A lysine on a loop of the target, a tRNA-binding domain-containing protein, sits directly beside a glutamate in the site considered here. The site also takes in a strand edge, a hydrophobic patch and an acidic segment near the N-terminus. The binder is an 84-residue minibinder.

Target sequence: MTDSPLDATIRVAEVREAKAFPEAEKPEMVKLRLDVGDESLQSAAQLGYHHDVDDLVGTQVLCATNLGSVRIAGFESEALTVGVPGDDGNPVLVTPEKSVPPGGTLY

Starting binder sequence: SMDGTTLEMSKPSDIREVLKILKKLEGKGYEAILEEKKNGKWVTYAEVANIKMARFYLFRLAQLMEVDGEDEPWRVRIRRKKNQ

Modelled complex:
Amino acid sequence: MTDSPLDATIRVAEVREAKAFPEAEKPEMVKLRLDVGDESLQSAAQLGYHHDVDDLVGTQVLCATNLGSVRIAGFESEALTVGVPGDDGNPVLVTPEKSVPPGGTLY
Amino acid sequence: SMDGTTLEMSKPSDIREVLKILKKLEGKGYEAILEEKKNGKWVTYAEVANIKMARFYLFRLAQLMEVDGEDEPWRVRIRRKKNQ
């Protein structure tokens, strides 16, 4: 398959803020502010099925930073927060097994 | 030119065909608007600044349709970015 997602720049980020996004058309949407080491980016993702908003601050996630932005209900999502489908198809976050400096690129 | 084109998708095979079309548009200055039909009306889900990102969203949608047996239609509206 020549369409590998590895054409994306995927970086480790630390969640600095997490809030519910009830204005979005899809249920269980969450807004994040991500510390990517050398920049701060915001992102929206449908995380509420598998993740509690109150538990996300201070955790690490992976995000794609070079795909441009998406506008969702007036919110500019600047990074794609990486997940894998859970048992119900809704995303489960991917995170480093151990804490690492924010900003590192997946290789 | 694909400016102004609307592509509807009601099953996973439709999405796979749209993904092939979108791949040919990558890097050519297009953006996409993703819409779901809710209660008989098209509702904007996301405005996507580039086609590669739109393809990631549609790939996710195809996976969900296979799990859920989705019968609500989706569409992508393609338009050329205004870059001066």

All structures and effects come from computational prediction, and none has been checked by experiment. Each variant is made from, and compared with, the template, meaning the best design up to that point. Residues belong to the binder unless marked as the target's.

E36→R, in strand 2, is expected to reduce affinity. The glutamate forms a salt bridge with target K26, and an arginine would probably repel that lysine. The variant cannot be placed reliably on the target, so this explanation is an inference from the starting structure.

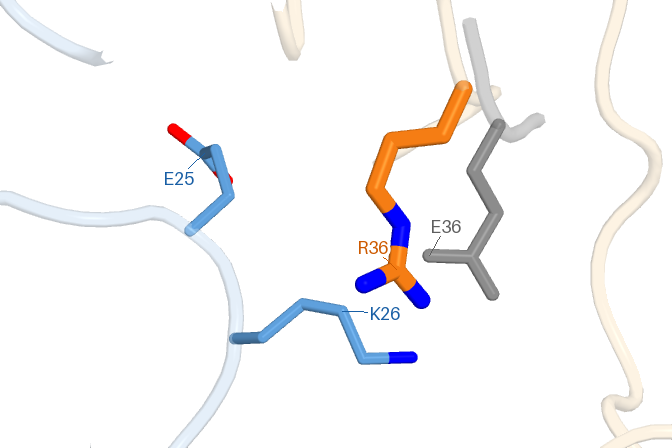
E36→R near target E25 and K26, with the old side chain in gray, the new one in orange and target residues in blue. In every panel, a dashed line is a polar contact in that particular model; the description keeps to bonds found in a majority of the models.

E47→R, in strand 3, scores below the template. E47 makes a backbone-to-backbone hydrogen bond with target R71 and rests against that residue. Placing one arginine beside another is plausibly unfavorable, although the variant yields no dependable model in which to check this.

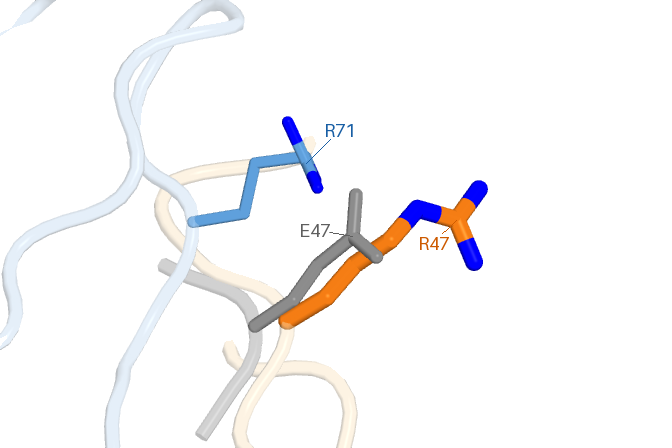
E47→R beside target R71.

R55→K, in helix 2, leaves predicted affinity about unchanged and is not adopted. The salt bridge to target D3 gives way to a marginal contact, and K23 and K52 lose some packing. R60 gains hydrogen bonds to target Q46, N90 and the G89 backbone, which may compensate.

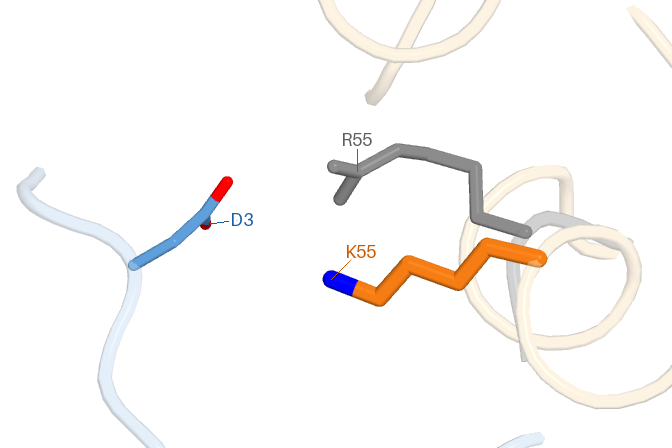
R55→K with target D3.

With L64→N, further along helix 2, the design scores level with the template, which stays in place. Leucine lies against target G89, whereas asparagine only grazes it, suggesting that this nonpolar contact contributes little.

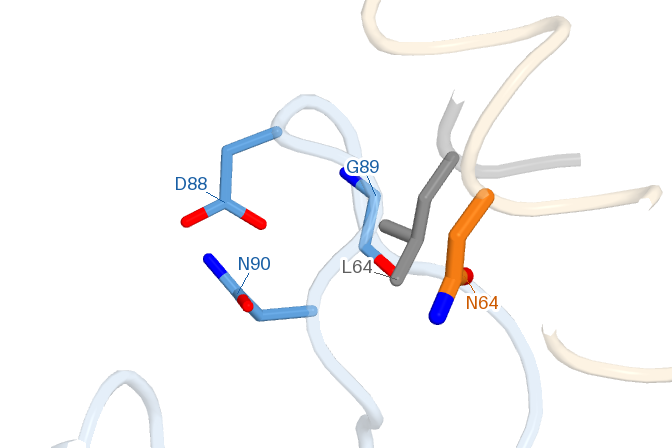
L64→N facing target D88, G89 and N90.

Y57→R, also in helix 2, is expected to reduce affinity. The tyrosine covers target V70 in the hydrophobic patch. No trustworthy arrangement of the complex emerges with arginine, whose charge may be poorly accommodated on this nonpolar surface.

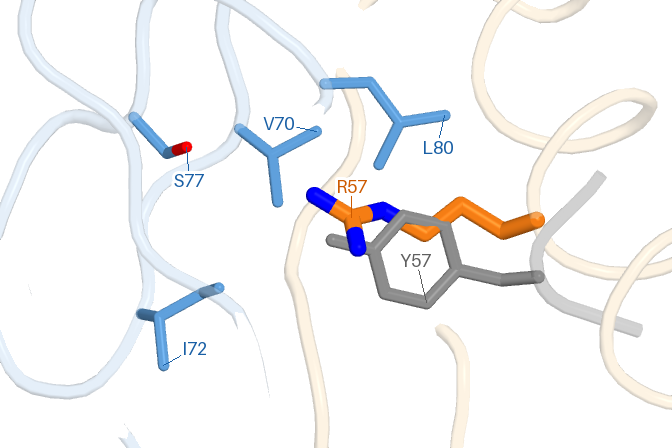
Y57→R among target V70, I72, S77 and L80.

D68→K, in helix 2, scores above the template and is carried forward. The aspartate lies just within reach of target D88, while the lysine makes no persistent contact. The benefit may be electrostatic, since a negative charge near an acidic loop becomes a positive one. Elsewhere, K52 adds packing and a backbone hydrogen bond at target D7, and K23 stops packing against target D3.

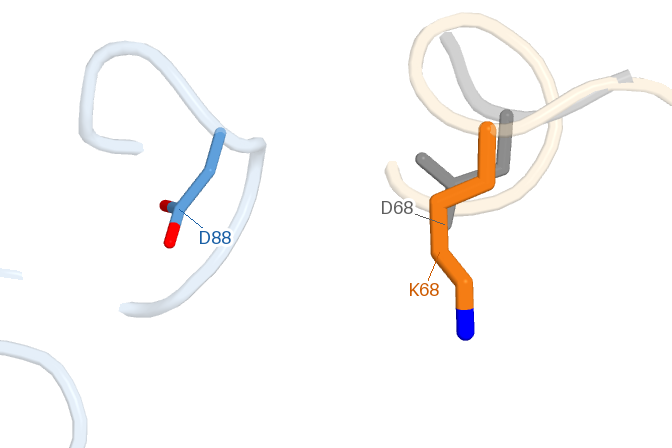
D68→K near target D88.

A49→G, in the loop after strand 3, has no clear effect on predicted affinity and is set aside. The backbone hydrogen bond to target S69 fades to a glancing contact, and K52 no longer packs against target D7. Both losses appear tolerable here.

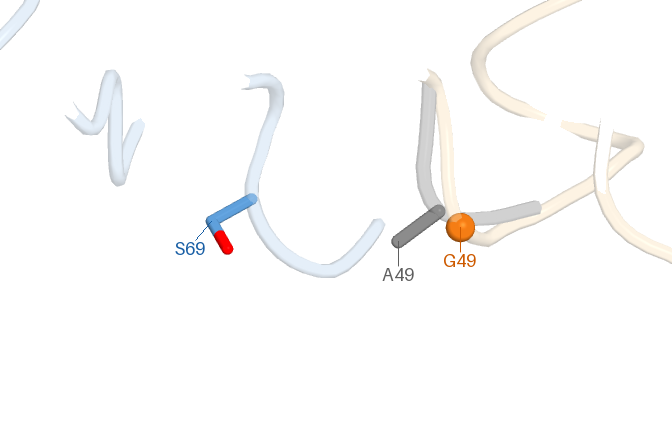
A49→G next to target S69.

E47→P scores far below the template. The glutamate pairs through its backbone with target R71, and the proline variant has no reliably predicted binding mode. Proline lacks an amide hydrogen and fits poorly in strands, so it probably disrupts the pairing between the two proteins.

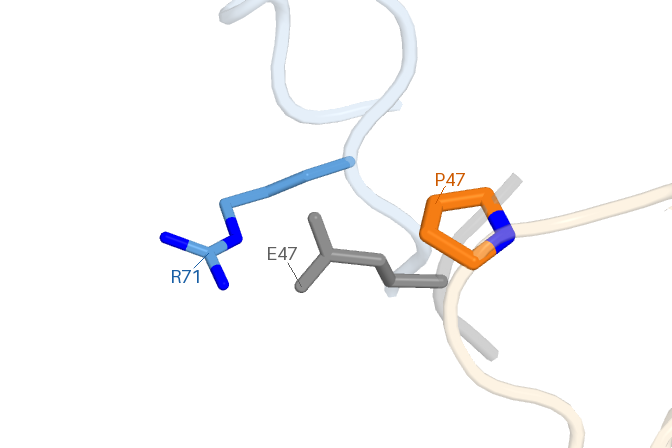
E47→P opposite target R71.

N50→Y + K52→A + L64→M scores about the same as the template, and none of these mutations is kept. Position 50 trades a hydrogen bond to the backbone of target L67 for packing against target L67 and G68. Alanine at 52 gives up the salt bridge and other contacts with target D7 and scarcely reaches target L67, while M64 sits on target G89 as leucine does. Gains and losses may cancel, or each may be small.

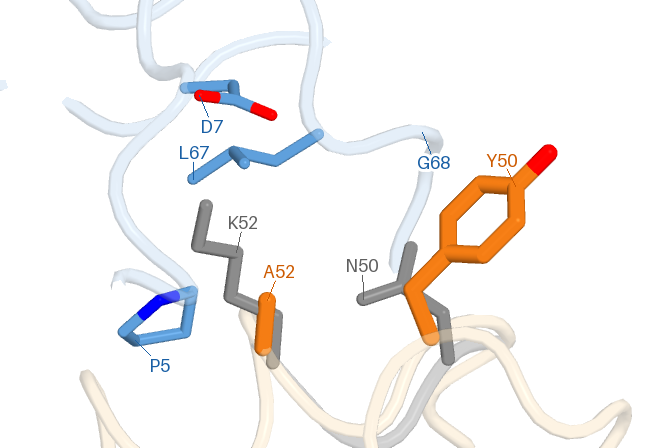
K52→A and N50→Y with target P5, D7, L67 and G68.

L64→S is expected to enhance affinity, and the variant becomes the template. Packing against target G89 is replaced by a hydrogen bond to its backbone. Glycine leaves its main chain accessible, and a short hydroxyl side chain may meet it with a geometry that asparagine does not achieve and leucine and methionine cannot offer. Added packing of E47 on target R71 and of Y57 on target L80 may also contribute.

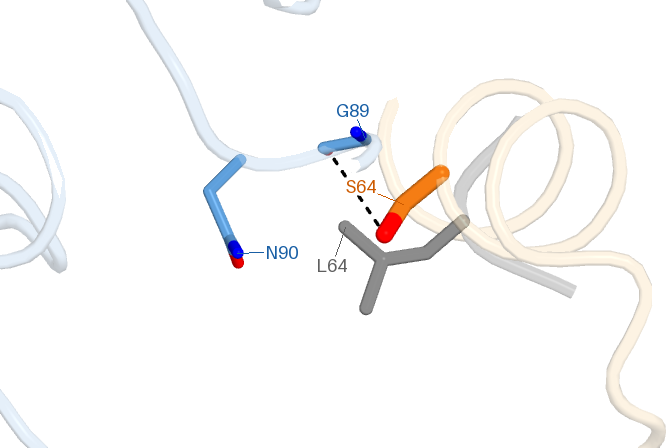
L64→S beside target G89 and N90.

For Y57→V, predicted affinity is essentially unaltered, and tyrosine is retained. Valine loses the ring's contacts with target V70 and L80. Read alongside Y57→R, this suggests that the position can do without an aromatic ring but accepts a small nonpolar residue more readily than a long charged one.

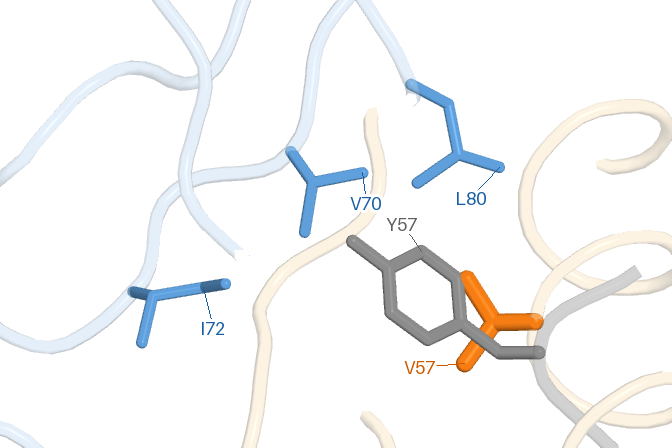
Y57→V with target V70, I72 and L80.

K23→L + V43→M + Q63→R is expected to reduce affinity sharply. Position 23, in helix 1, has no stable target contact before or after. Methionine at 43 loses the valine's packing on target E25, arginine at 63 loses a faint contact with target P85, and V67 comes away from target D88. These modest changes do not readily explain so large a drop, and no single mutation can be blamed.

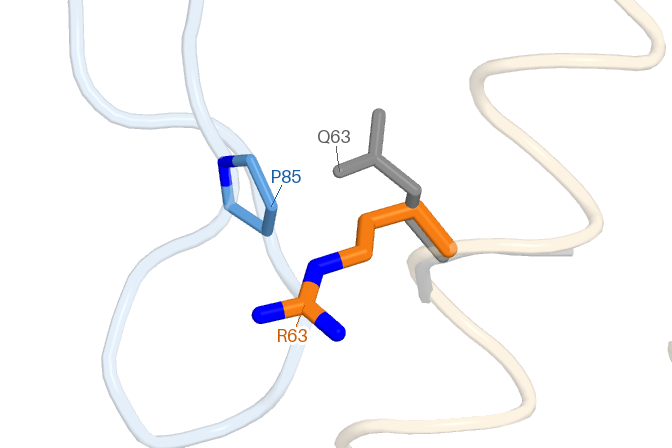
Q63→R near target P85.

W74→H, in strand 4, scores far above the template and is incorporated. Tryptophan only brushes target K26, whereas histidine forms a hydrogen bond with it. An imidazole nitrogen can accept a hydrogen bond from lysine, which the indole nitrogen cannot, and this is a likely source of the gain. In addition, E36 now packs against target K26, N50 packs against target L67, and R55 forms a salt bridge with target D3.

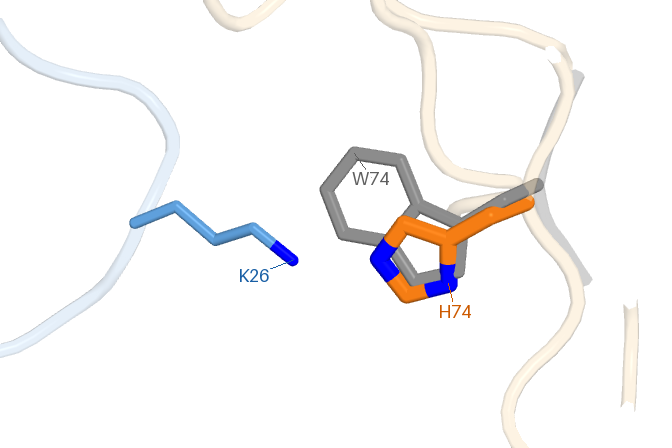
W74→H beside target K26.

K23→S + E36→D + N50→T is expected to enhance affinity, and all three mutations pass into the template. Serine drops the salt bridge that K23 makes with target D3 at this stage. D36 keeps the salt bridge to target K26, though it loses packing there and lies near the like charge of target E25. T50 preserves the hydrogen bond to the backbone of target L67 without the packing. These local changes do not account for the improvement, which cannot be assigned to one mutation. It may involve adjustments elsewhere: A49 now rests on target S69 and K68 on target D88, while R55 exchanges its salt bridge with target D3 for a hydrogen bond to that residue's backbone.

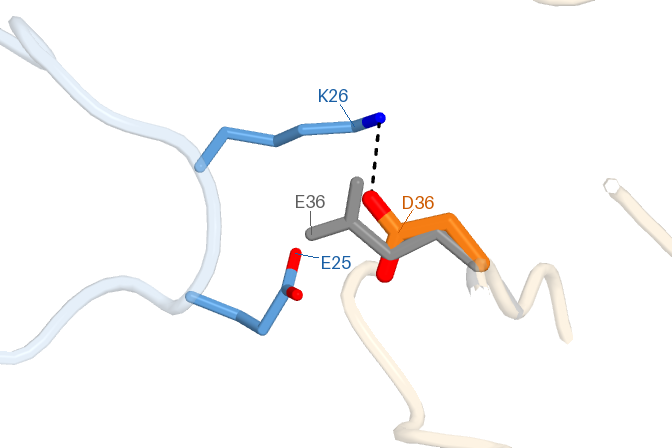
E36→D with target E25 and K26.

K52→A on its own scores on a par with the template, so the lysine stays. Alanine removes the salt bridge, hydrogen bond and packing at target D7 and most of the contact with target L67. The lysine thus seems less important than its contacts imply, although new packing by D36 on target E25 and T50 on target L67 may offset the loss.

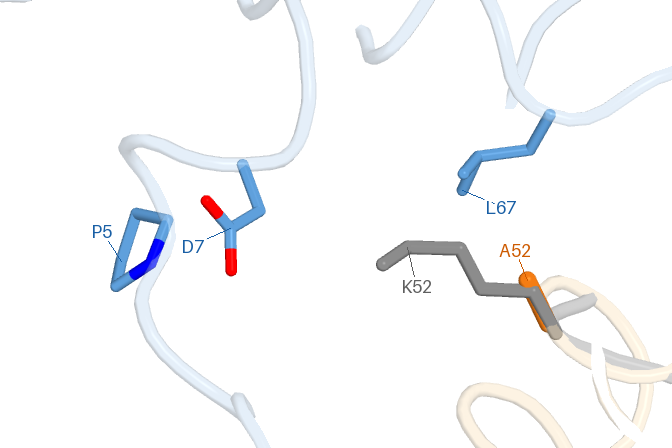
K52→A near target P5, D7 and L67.

H74→Y is neutral for predicted affinity and is not taken up. Tyrosine also hydrogen-bonds to target K26 and adds packing against it. The similar results for these two rings support the idea that a polar partner for the lysine is what matters here.

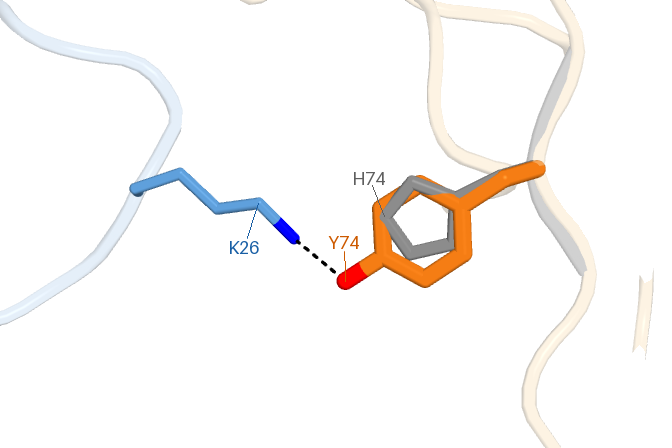
H74→Y beside target K26.

V43→I, in strand 3, scores neither clearly above nor below the template, and valine remains. Both β-branched side chains lie against target E25, and the extra carbon brings no evident advantage.

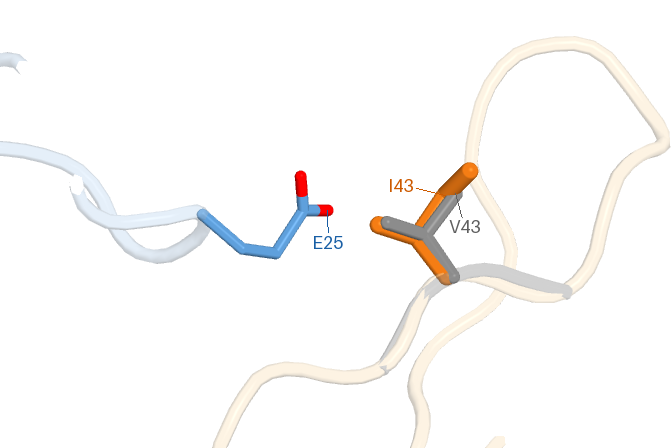
V43→I next to target E25.

With R16→Y + Y45→E + E47→G, the design scores far below the template. Position 16, in helix 1, loses a slight contact with target D3. Glutamate at 45 still touches target K26 but no longer packs on target E25, which it may repel. G47 keeps the backbone bond to target R71, yet the adjoining segment rearranges: V48 leaves target V70, A49 takes its place, and the backbone bond to target S69 passes from A49 to T50. A more flexible strand could permit this slippage, but the individual effects cannot be separated.

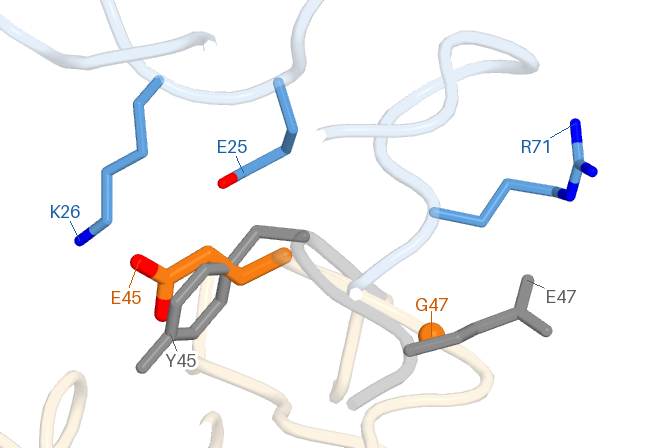
Y45→E and E47→G with target E25, K26 and R71.

F59→I, in helix 2, makes little difference to predicted affinity, and the template is kept. Phenylalanine lies over target S4 and P5, while isoleucine has no lasting contact with the target. This packing near the target's N-terminus appears dispensable.

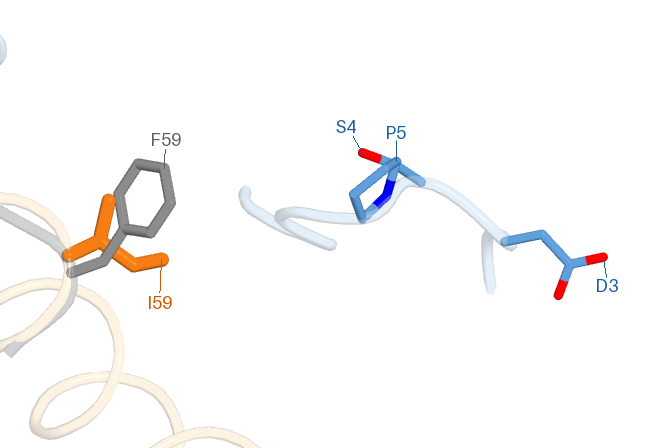
F59→I near target D3, S4 and P5.

The best design overall carries K23→S + E36→D + N50→T + L64→S + D68→K + W74→H. It scores far above the starting design, and its interface is predicted with confidence.

Final binder sequence: SMDGTTLEMSKPSDIREVLKILSKLEGKGYEAILEDKKNGKWVTYAEVATIKMARFYLFRLAQSMEVKGEDEPHRVRIRRKKNQ

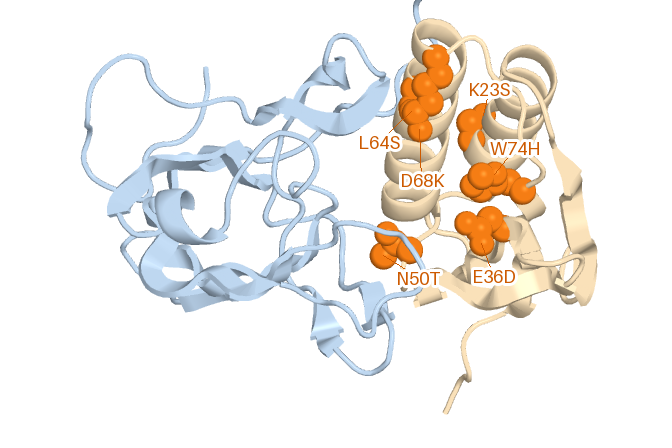
The whole final complex, with the target in pale blue, the binder in pale orange and the side chains that differ from the start as orange spheres.

The predictions favor a binder that gives target K26 polar partners: an acidic side chain at 36 and a hydrogen-bonding ring, histidine or tyrosine, at 74. Around them, K38 forms a salt bridge with target E25, and Y45 and valine or isoleucine at 43 pack on the same loop. Residues 47 to 49 pair with the target strand from S69 to R71, where the favored designs keep glutamate at 47 and valine at 48. Threonine or asparagine at 50 then reaches the backbone of target L67.

On helix 2, M53, F56 and Y57 cover the hydrophobic patch of target L67, V70 and L80. Valine also serves at 57, while the roles of M53 and F56 rest on modelled contacts alone. Toward the end of the helix, the predictions favor serine at 64, which bonds to the backbone of target G89, and lysine over aspartate at 68, near target D88. Positions 52, 55 and 59, which face the target's N-terminal segment, tolerate the substitutions tried.

The predictions disfavor arginine at 36, 47 or 57 and, more strongly, proline at 47. They also weigh heavily against K23→L + V43→M + Q63→R and R16→Y + Y45→E + E47→G, each of which can be judged only as a set.